User: I have an 86-residue minibinder against a phage protein from Gammaproteobacteria.

Target sequence: MTREQIKEMMDAYLKAEMEILQGKSITFNGQSMTMENLSEIRKGREYWERRYSQSSTSSRKSPGYKLARF

Starting binder: SSLRMRLIRMQKRLIRRRLKGGPGVAAEIKARLKELEKAARKAGDREIFELARLVRGYADGPPSTLMQILDVVEKVEAEQEAAEAQ

A model of the two together, with the target as the first chain:
Amino acid sequence: MTREQIKEMMDAYLKAEMEILQGKSITFNGQSMTMENLSEIRKGREYWERRYSQSSTSSRKSPGYKLARF
Amino acid sequence: SSLRMRLIRMQKRLIRRRLKGGPGVAAEIKARLKELEKAARKAGDREIFELARLVRGYADGPPSTLMQILDVVEKVEAEQEAAEAQ
Repeated sequence: MTREQIKEMMDAYLKAEMEILQGKSITFNGQSMTMENLSEIRKGREYWERRYSQSSTSSRKSPGYKLARF
Repeated sequence: SSLRMRLIRMQKRLIRRRLKGGPGVAAEIKARLKELEKAARKAGDREIFELARLVRGYADGPPSTLMQILDVVEKVEAEQEAAEAQ
């Protein structure tokens, strides 16, 4: 997945979390979600945030061959 | 006003302080939100507990996201004010 696609997933979970915290019942990924499902939504958001952070780290530089140079 | 109402308003003030003060105040705000989470858990208020966890998770976050979360807190405040006025 591209970094942009990962951010889109992260943002979708964040929006779902915000709607549930307003007391709404929402449909998310074809499933009705309420406050009872918040931990599942939050775990999904945390997963995609971690992936987004790793994608940014991976796009910097590979340091491996620089460390082996000496 | 009720404990729930005080906790909602405290979150609102902390987000505004973060938006005005920038990232340098994030650590203090995280610590205060952790205390707020403990108070909400002790009171059995899951909704306020989970709202506070979201705010704390984004204390270092982008201002645009914090503004969206502030809008949520303000809506929760308005609903609680209406409920207490009945």

How does the binder sit?

Reply: Its third and fourth helices lie against a helical face of the target. On helix 3, Arg46, Glu47 and Glu50 gather around target Met35, and Glu50 forms a salt bridge with target Arg42. Binder Leu51 and Leu54 cover target Leu21, while Tyr58 reaches target Leu14, Arg45 and Glu49. On helix 4, Gln68 and Val72 meet target Met18. All structures and effects here are predicted by models, and none has been checked by experiment.

User: What does Tyr58→Lys/Thr65→Met do to the binder?

Reply: Predicted affinity is about the same, so the start remains the current lead. Lys58 replaces a hydrogen bond to target Glu49 with a salt bridge, but loses target Leu14 and sits near the positive target Arg45. Met65 packs against Leu14, which threonine only grazed. The gains and losses may cancel.

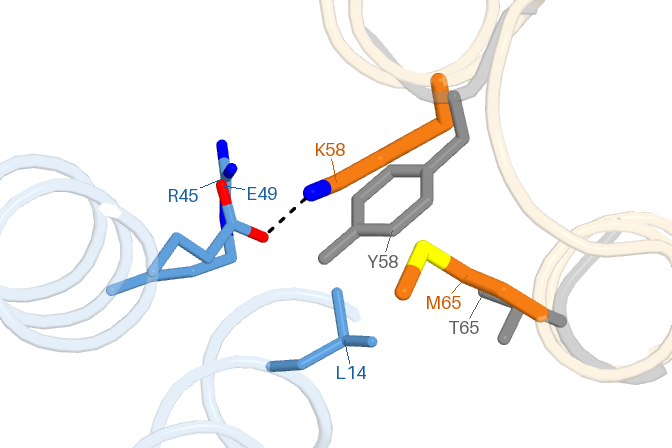
Tyr58→Lys/Thr65→Met with target Leu14, Arg45 and Glu49, showing old side chains in gray, new ones in orange and target residues in blue. These views use one predicted model apiece and draw its polar contacts as dashes; the text counts only contacts that most of the models share.

User: And Gln68→Ile?

Reply: The modelled interaction gets weaker. Gln68 rests against target Met18, and the variant has no reliable pose. Isoleucine, branched near the backbone, may fit poorly here.

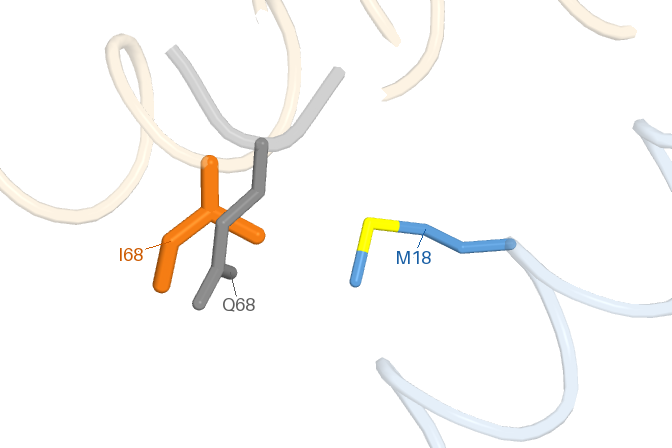
Gln68→Ile beside target Met18.

User: What about Arg46→Leu?

Reply: Predicted affinity is lower. Arg46 touches target Met35 and hydrogen-bonds to its backbone. Leucine's placement is uncertain, so a preference for a polar side chain is only a guess.

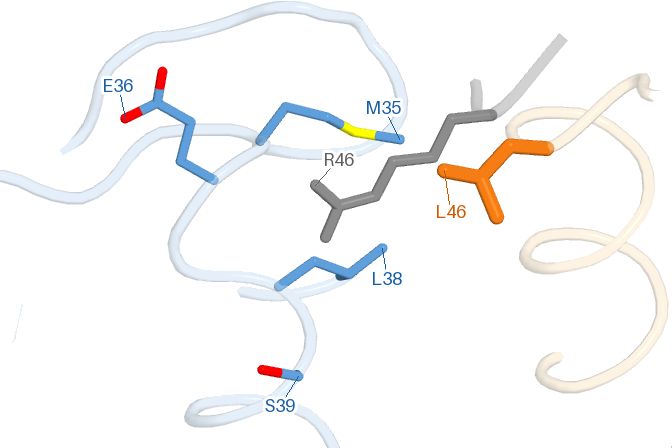
Arg46→Leu with target Met35, Glu36, Leu38 and Ser39.

User: How does Ile69→Leu/Glu79→Tyr fare?

Reply: The predicted effect is positive, and this becomes the current lead. Leu69 settles against target Met18, which isoleucine hardly reached, while position 79 only brushes target Gln22 either way. Binder Leu54 gains target Leu14 and Glu17, though Glu50 loses a backbone hydrogen bond to target Arg42. Closer packing plausibly helps, but neither mutation is tested alone.

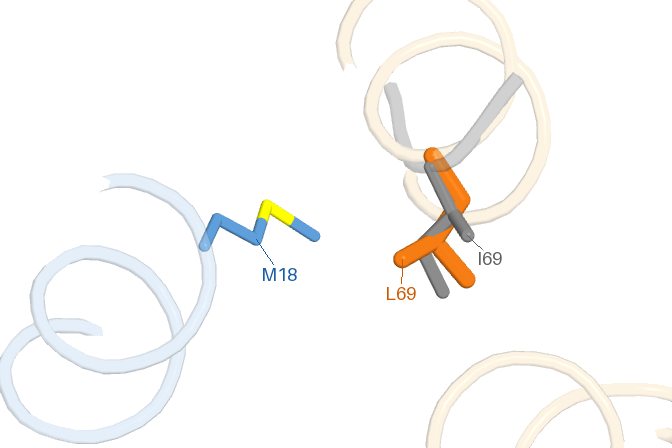
Ile69→Leu beside target Met18.

User: What happens with Glu47→Met?

Reply: Predicted affinity is higher, and Met47 is carried forward. It keeps glutamate's contact with target Met35 and adds target Leu21. A flexible, uncharged chain probably suits these nonpolar neighbours better than a carboxylate.

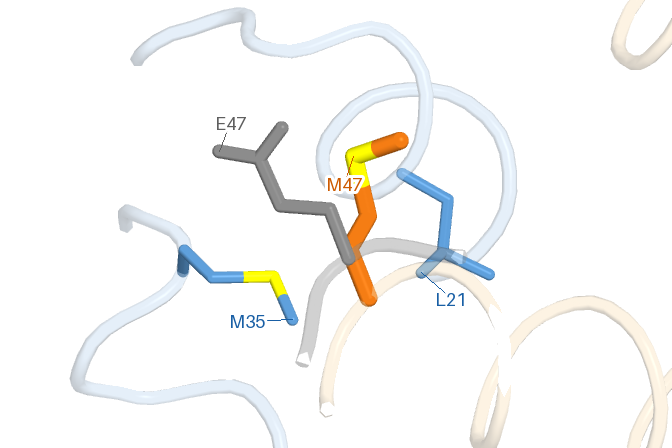
Glu47→Met with target Leu21 and Met35.

User: And Leu69→Arg?

Reply: The modelled interaction gets much weaker. Leu69 lies against target Met18, and no dependable pose emerges with arginine. Burying a charge against methionine is likely to be costly.

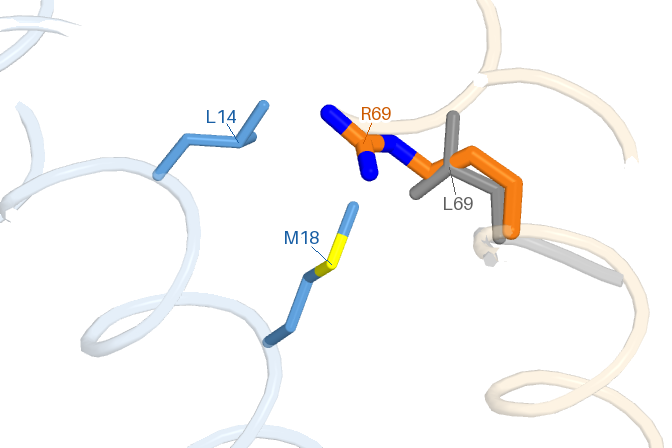
Leu69→Arg laid onto the earlier pose, with target Leu14 and Met18.

User: What about Tyr58→Phe/Val72→Lys?

Reply: Predicted affinity is far lower. In the current lead, Tyr58 touches target Leu14 and Tyr65 and hydrogen-bonds to target Glu49, while Val72 meets target Met18 and Gln22. Phenylalanine lacks the bonding hydroxyl, and lysine puts a charge at a packing position. The variant cannot be placed confidently, and either mutation could be responsible.

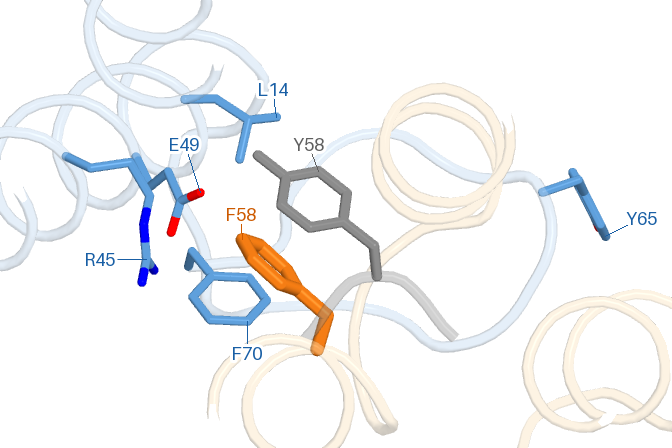
Tyr58→Phe with target Leu14, Arg45, Glu49, Tyr65 and Phe70.

User: And Tyr58→Arg?

Reply: The predicted effect is strongly negative. Tyrosine's ring and hydroxyl are gone, with no trustworthy pose to show what replaces their contacts. Charge alone is a doubtful explanation, since lysine is tolerated in the first round, albeit alongside Met65 in an earlier binder.

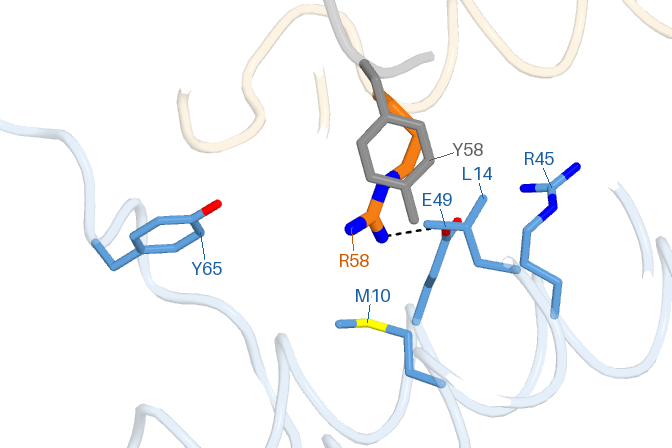
Tyr58→Arg with target Met10, Leu14, Arg45, Glu49 and Tyr65.

User: What does Arg53→Glu do?

Reply: Predicted affinity is lower. Arg53 lies against target Arg42 despite their like charges. Glutamate forms a salt bridge there, and binder Glu50 regains its backbone hydrogen bond to the same arginine. Both look favorable, so the contacts do not explain the loss.

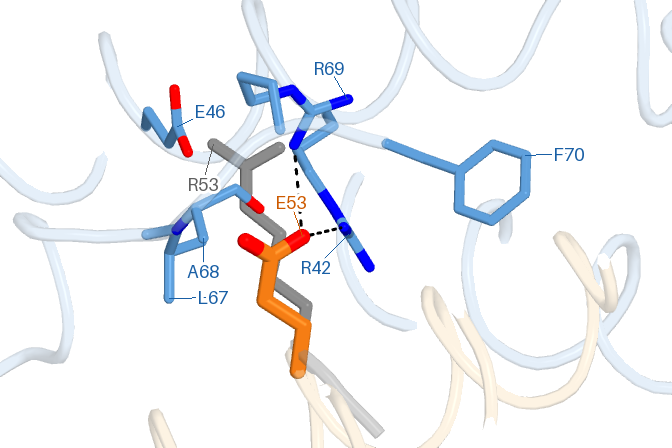
Arg53→Glu with target residues including Arg42, Glu46 and Arg69.

User: How about Leu54→Lys/Leu69→Phe?

Reply: The modelled interaction gets far weaker. Leu54 sits among target Leu14, Glu17, Leu21 and Arg45, and Leu69 against target Met18. Added charge at one or bulk at the other may disrupt that packing, but the pose is uncertain and the effects cannot be separated.

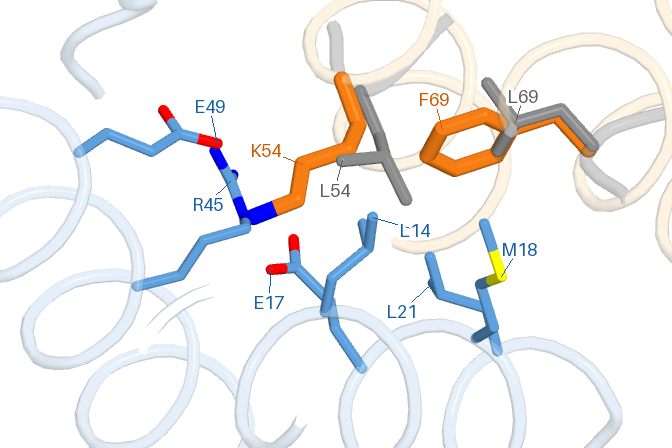
Leu54→Lys/Leu69→Phe laid onto the earlier pose, with target residues including Leu14, Glu17, Met18 and Leu21.

User: And Tyr79→Lys?

Reply: The modelled interaction gets stronger, so Lys79 joins the current lead. Tyr79 has no consistent target contact, whereas lysine hydrogen-bonds to the backbone of target Gln22. Its long reach may help secure this edge of the interface.

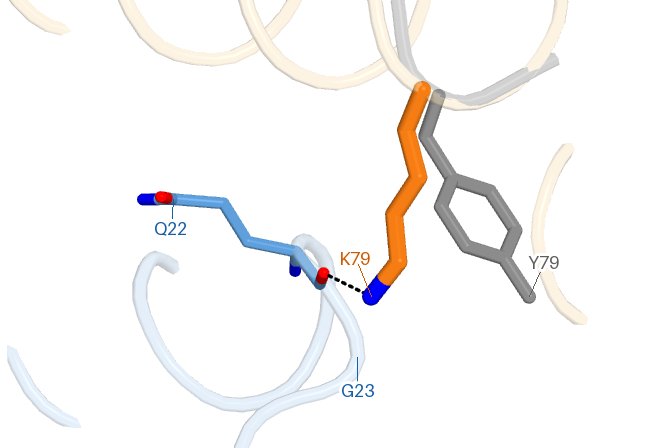
Tyr79→Lys with target Gln22 and Gly23.

User: What about Tyr58→Gln?

Reply: Predicted affinity is essentially unchanged, and Tyr58 stays. Glutamine gives up the contact with target Leu14 but keeps the hydrogen bond to target Glu49, suggesting that the ring is dispensable when that bond survives.

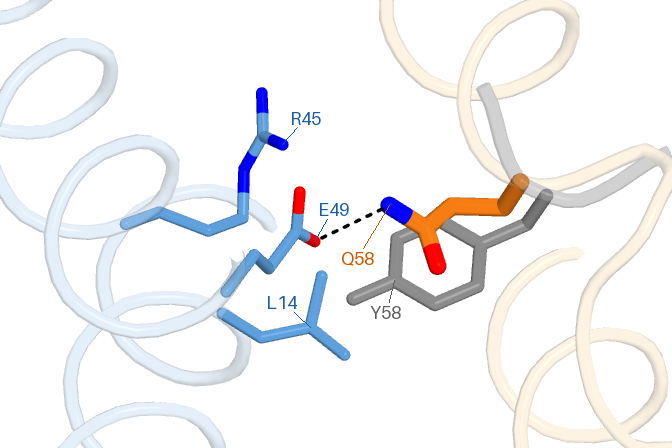
Tyr58→Gln with target Leu14, Arg45 and Glu49.

User: How does Leu51→Val fare?

Reply: The predicted effect is negative. Both side chains touch target Leu21, so no lost partner accounts for it. Valine is shorter and less suited to helices, and either property might matter.

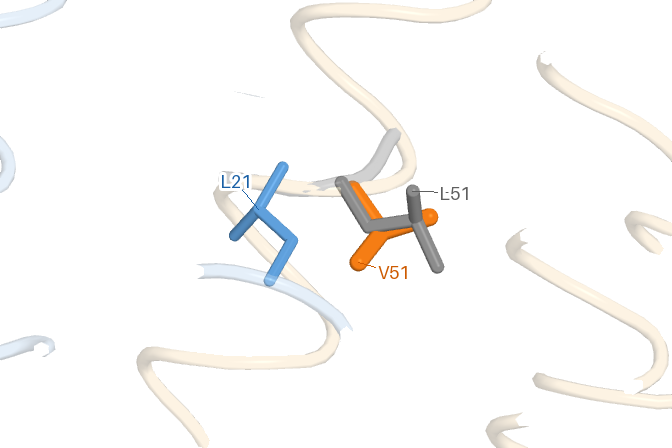
Leu51→Val beside target Leu21.

User: And Arg46→Glu?

Reply: The predicted effect is neutral, and Arg46 stays. Glutamate still rests on target Met35 but lacks the hydrogen bond to its backbone. That bond therefore seems optional, and its absence probably does not explain leucine's earlier result.

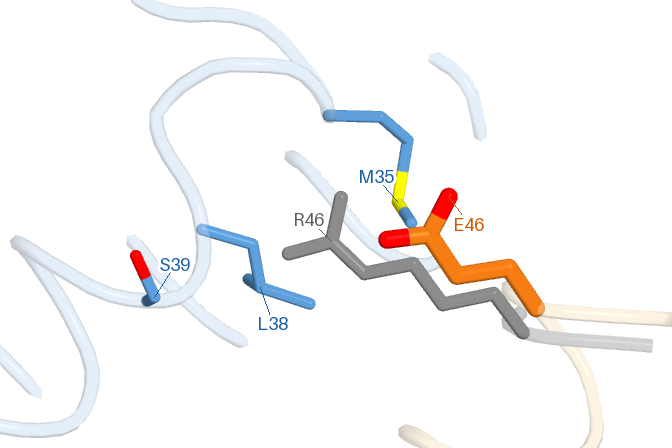
Arg46→Glu with target Met35, Leu38 and Ser39.

User: What does Gln68→Met do?

Reply: The modelled interaction holds about steady, leaving the current lead in place. Methionine meets target Met18 just as glutamine does. Given the isoleucine round, a long, flexible shape may count for more here than polarity.

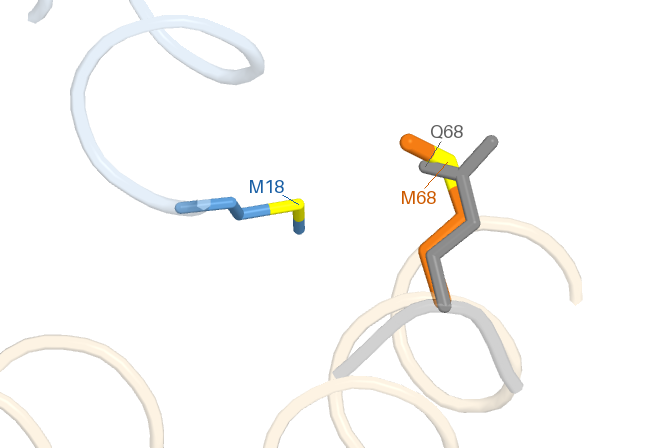
Gln68→Met beside target Met18.

User: What about Met47→Phe?

Reply: Predicted affinity is lower. In the current lead, Met47 contacts only target Met35. Phenylalanine adds target Leu21 and Gly23, and binder Glu50 also reaches Met35. However, binder Arg46 loses its hydrogen bond and Leu54 loses target Arg45. The rigid ring may gain its contacts by unsettling its neighbours.

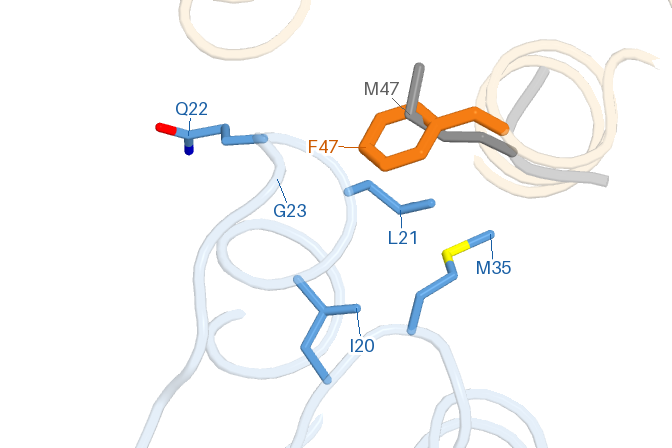
Met47→Phe with target residues including Leu21, Gly23 and Met35.

User: And Arg53→Met/Leu54→Lys?

Reply: The predicted effect is strongly negative. The pose shifts, Met53 leaves target Arg42, and binder Glu50 picks up target Met35. Lys54 keeps target Leu21 and forms a salt bridge with target Glu17, but loses target Leu14 and brings its charge near target Arg45. Both rounds containing Lys54 fare badly, which casts suspicion on it without isolating it.

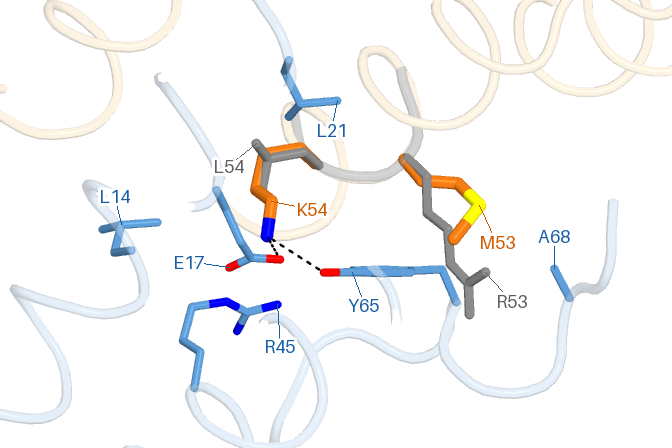
Arg53→Met/Leu54→Lys with the old binder laid onto the new pose, near target residues including Leu14, Glu17, Leu21 and Arg45.

User: What happens with Val76→Phe?

Reply: Predicted affinity is much lower. Valine rests on target Gln22, whereas phenylalanine meets target Leu21, and binder Arg46 loses its hydrogen bond to target Met35. That change on another helix suggests the bulky ring alters how the binder sits.

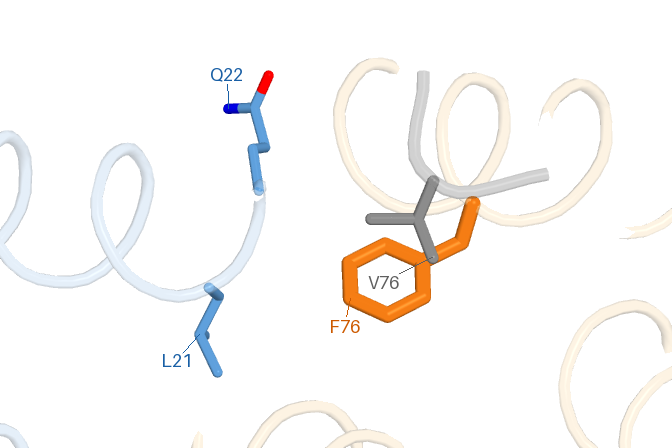
Val76→Phe with target Leu21 and Gln22.

User: How about Arg46→Glu/Met47→Arg?

Reply: The modelled interaction is about as strong as before, so neither mutation is kept. Both positions still touch target Met35. Glu46 lacks the hydrogen bond to its backbone, while Arg47 bonds to the backbones of target Ile20 and Leu21. Since Arg46→Glu alone is also neutral, the new bonds seem to bring little net gain.

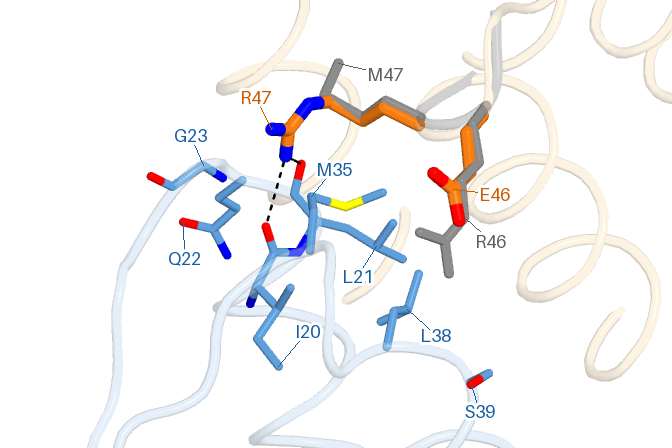
Arg46→Glu/Met47→Arg with target residues including Ile20, Leu21 and Met35.

User: Which design is best overall?

Reply: It is the current lead, which carries Glu47→Met/Ile69→Leu/Glu79→Lys relative to the start. Its predicted affinity is far higher, and its interface is modelled with confidence.

Final binder: SSLRMRLIRMQKRLIRRRLKGGPGVAAEIKARLKELEKAARKAGDRMIFELARLVRGYADGPPSTLMQLLDVVEKVEAKQEAAEAQ

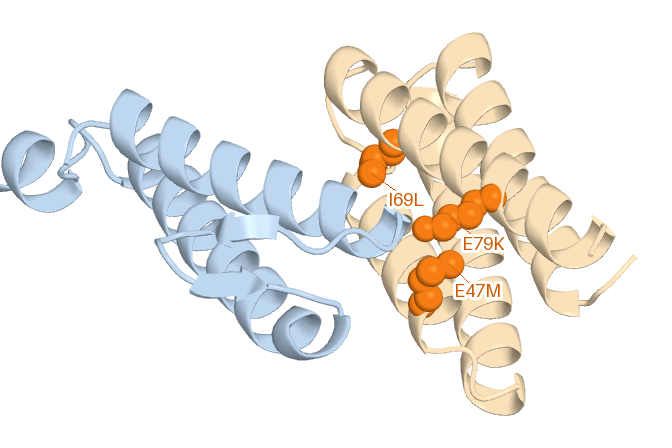
The final complex, with the target pale blue, the binder pale orange and side chains that differ from the start as orange spheres.

User: What does this target want from a binder?

Reply: The predictions favor a nonpolar centre of moderately sized side chains: binder Leu51, Leu54, Leu69 and Val72 over target Leu14, Met18 and Leu21, with a small Val76 against target Gln22.

Around that centre, they favor a flexible Met47 at target Met35 and Lys79 reaching the backbone of target Gln22. Binder position 58 accepts tyrosine or glutamine bonding to target Glu49, position 68 glutamine or methionine, and position 46 a long chain of either charge. Binder Glu50, never varied, pairs with target Arg42, while position 53 does better with arginine than glutamate.

In the binder, the predictions argue against arginine at 58 or 69, phenylalanine at 47 or 76, leucine at 46, and branching near the backbone at 51 or 68. Lysine at 54 or 72 is also suspect, though seen only in paired mutations. Preserving the central packing appears to matter more than adding a salt bridge or a larger side chain.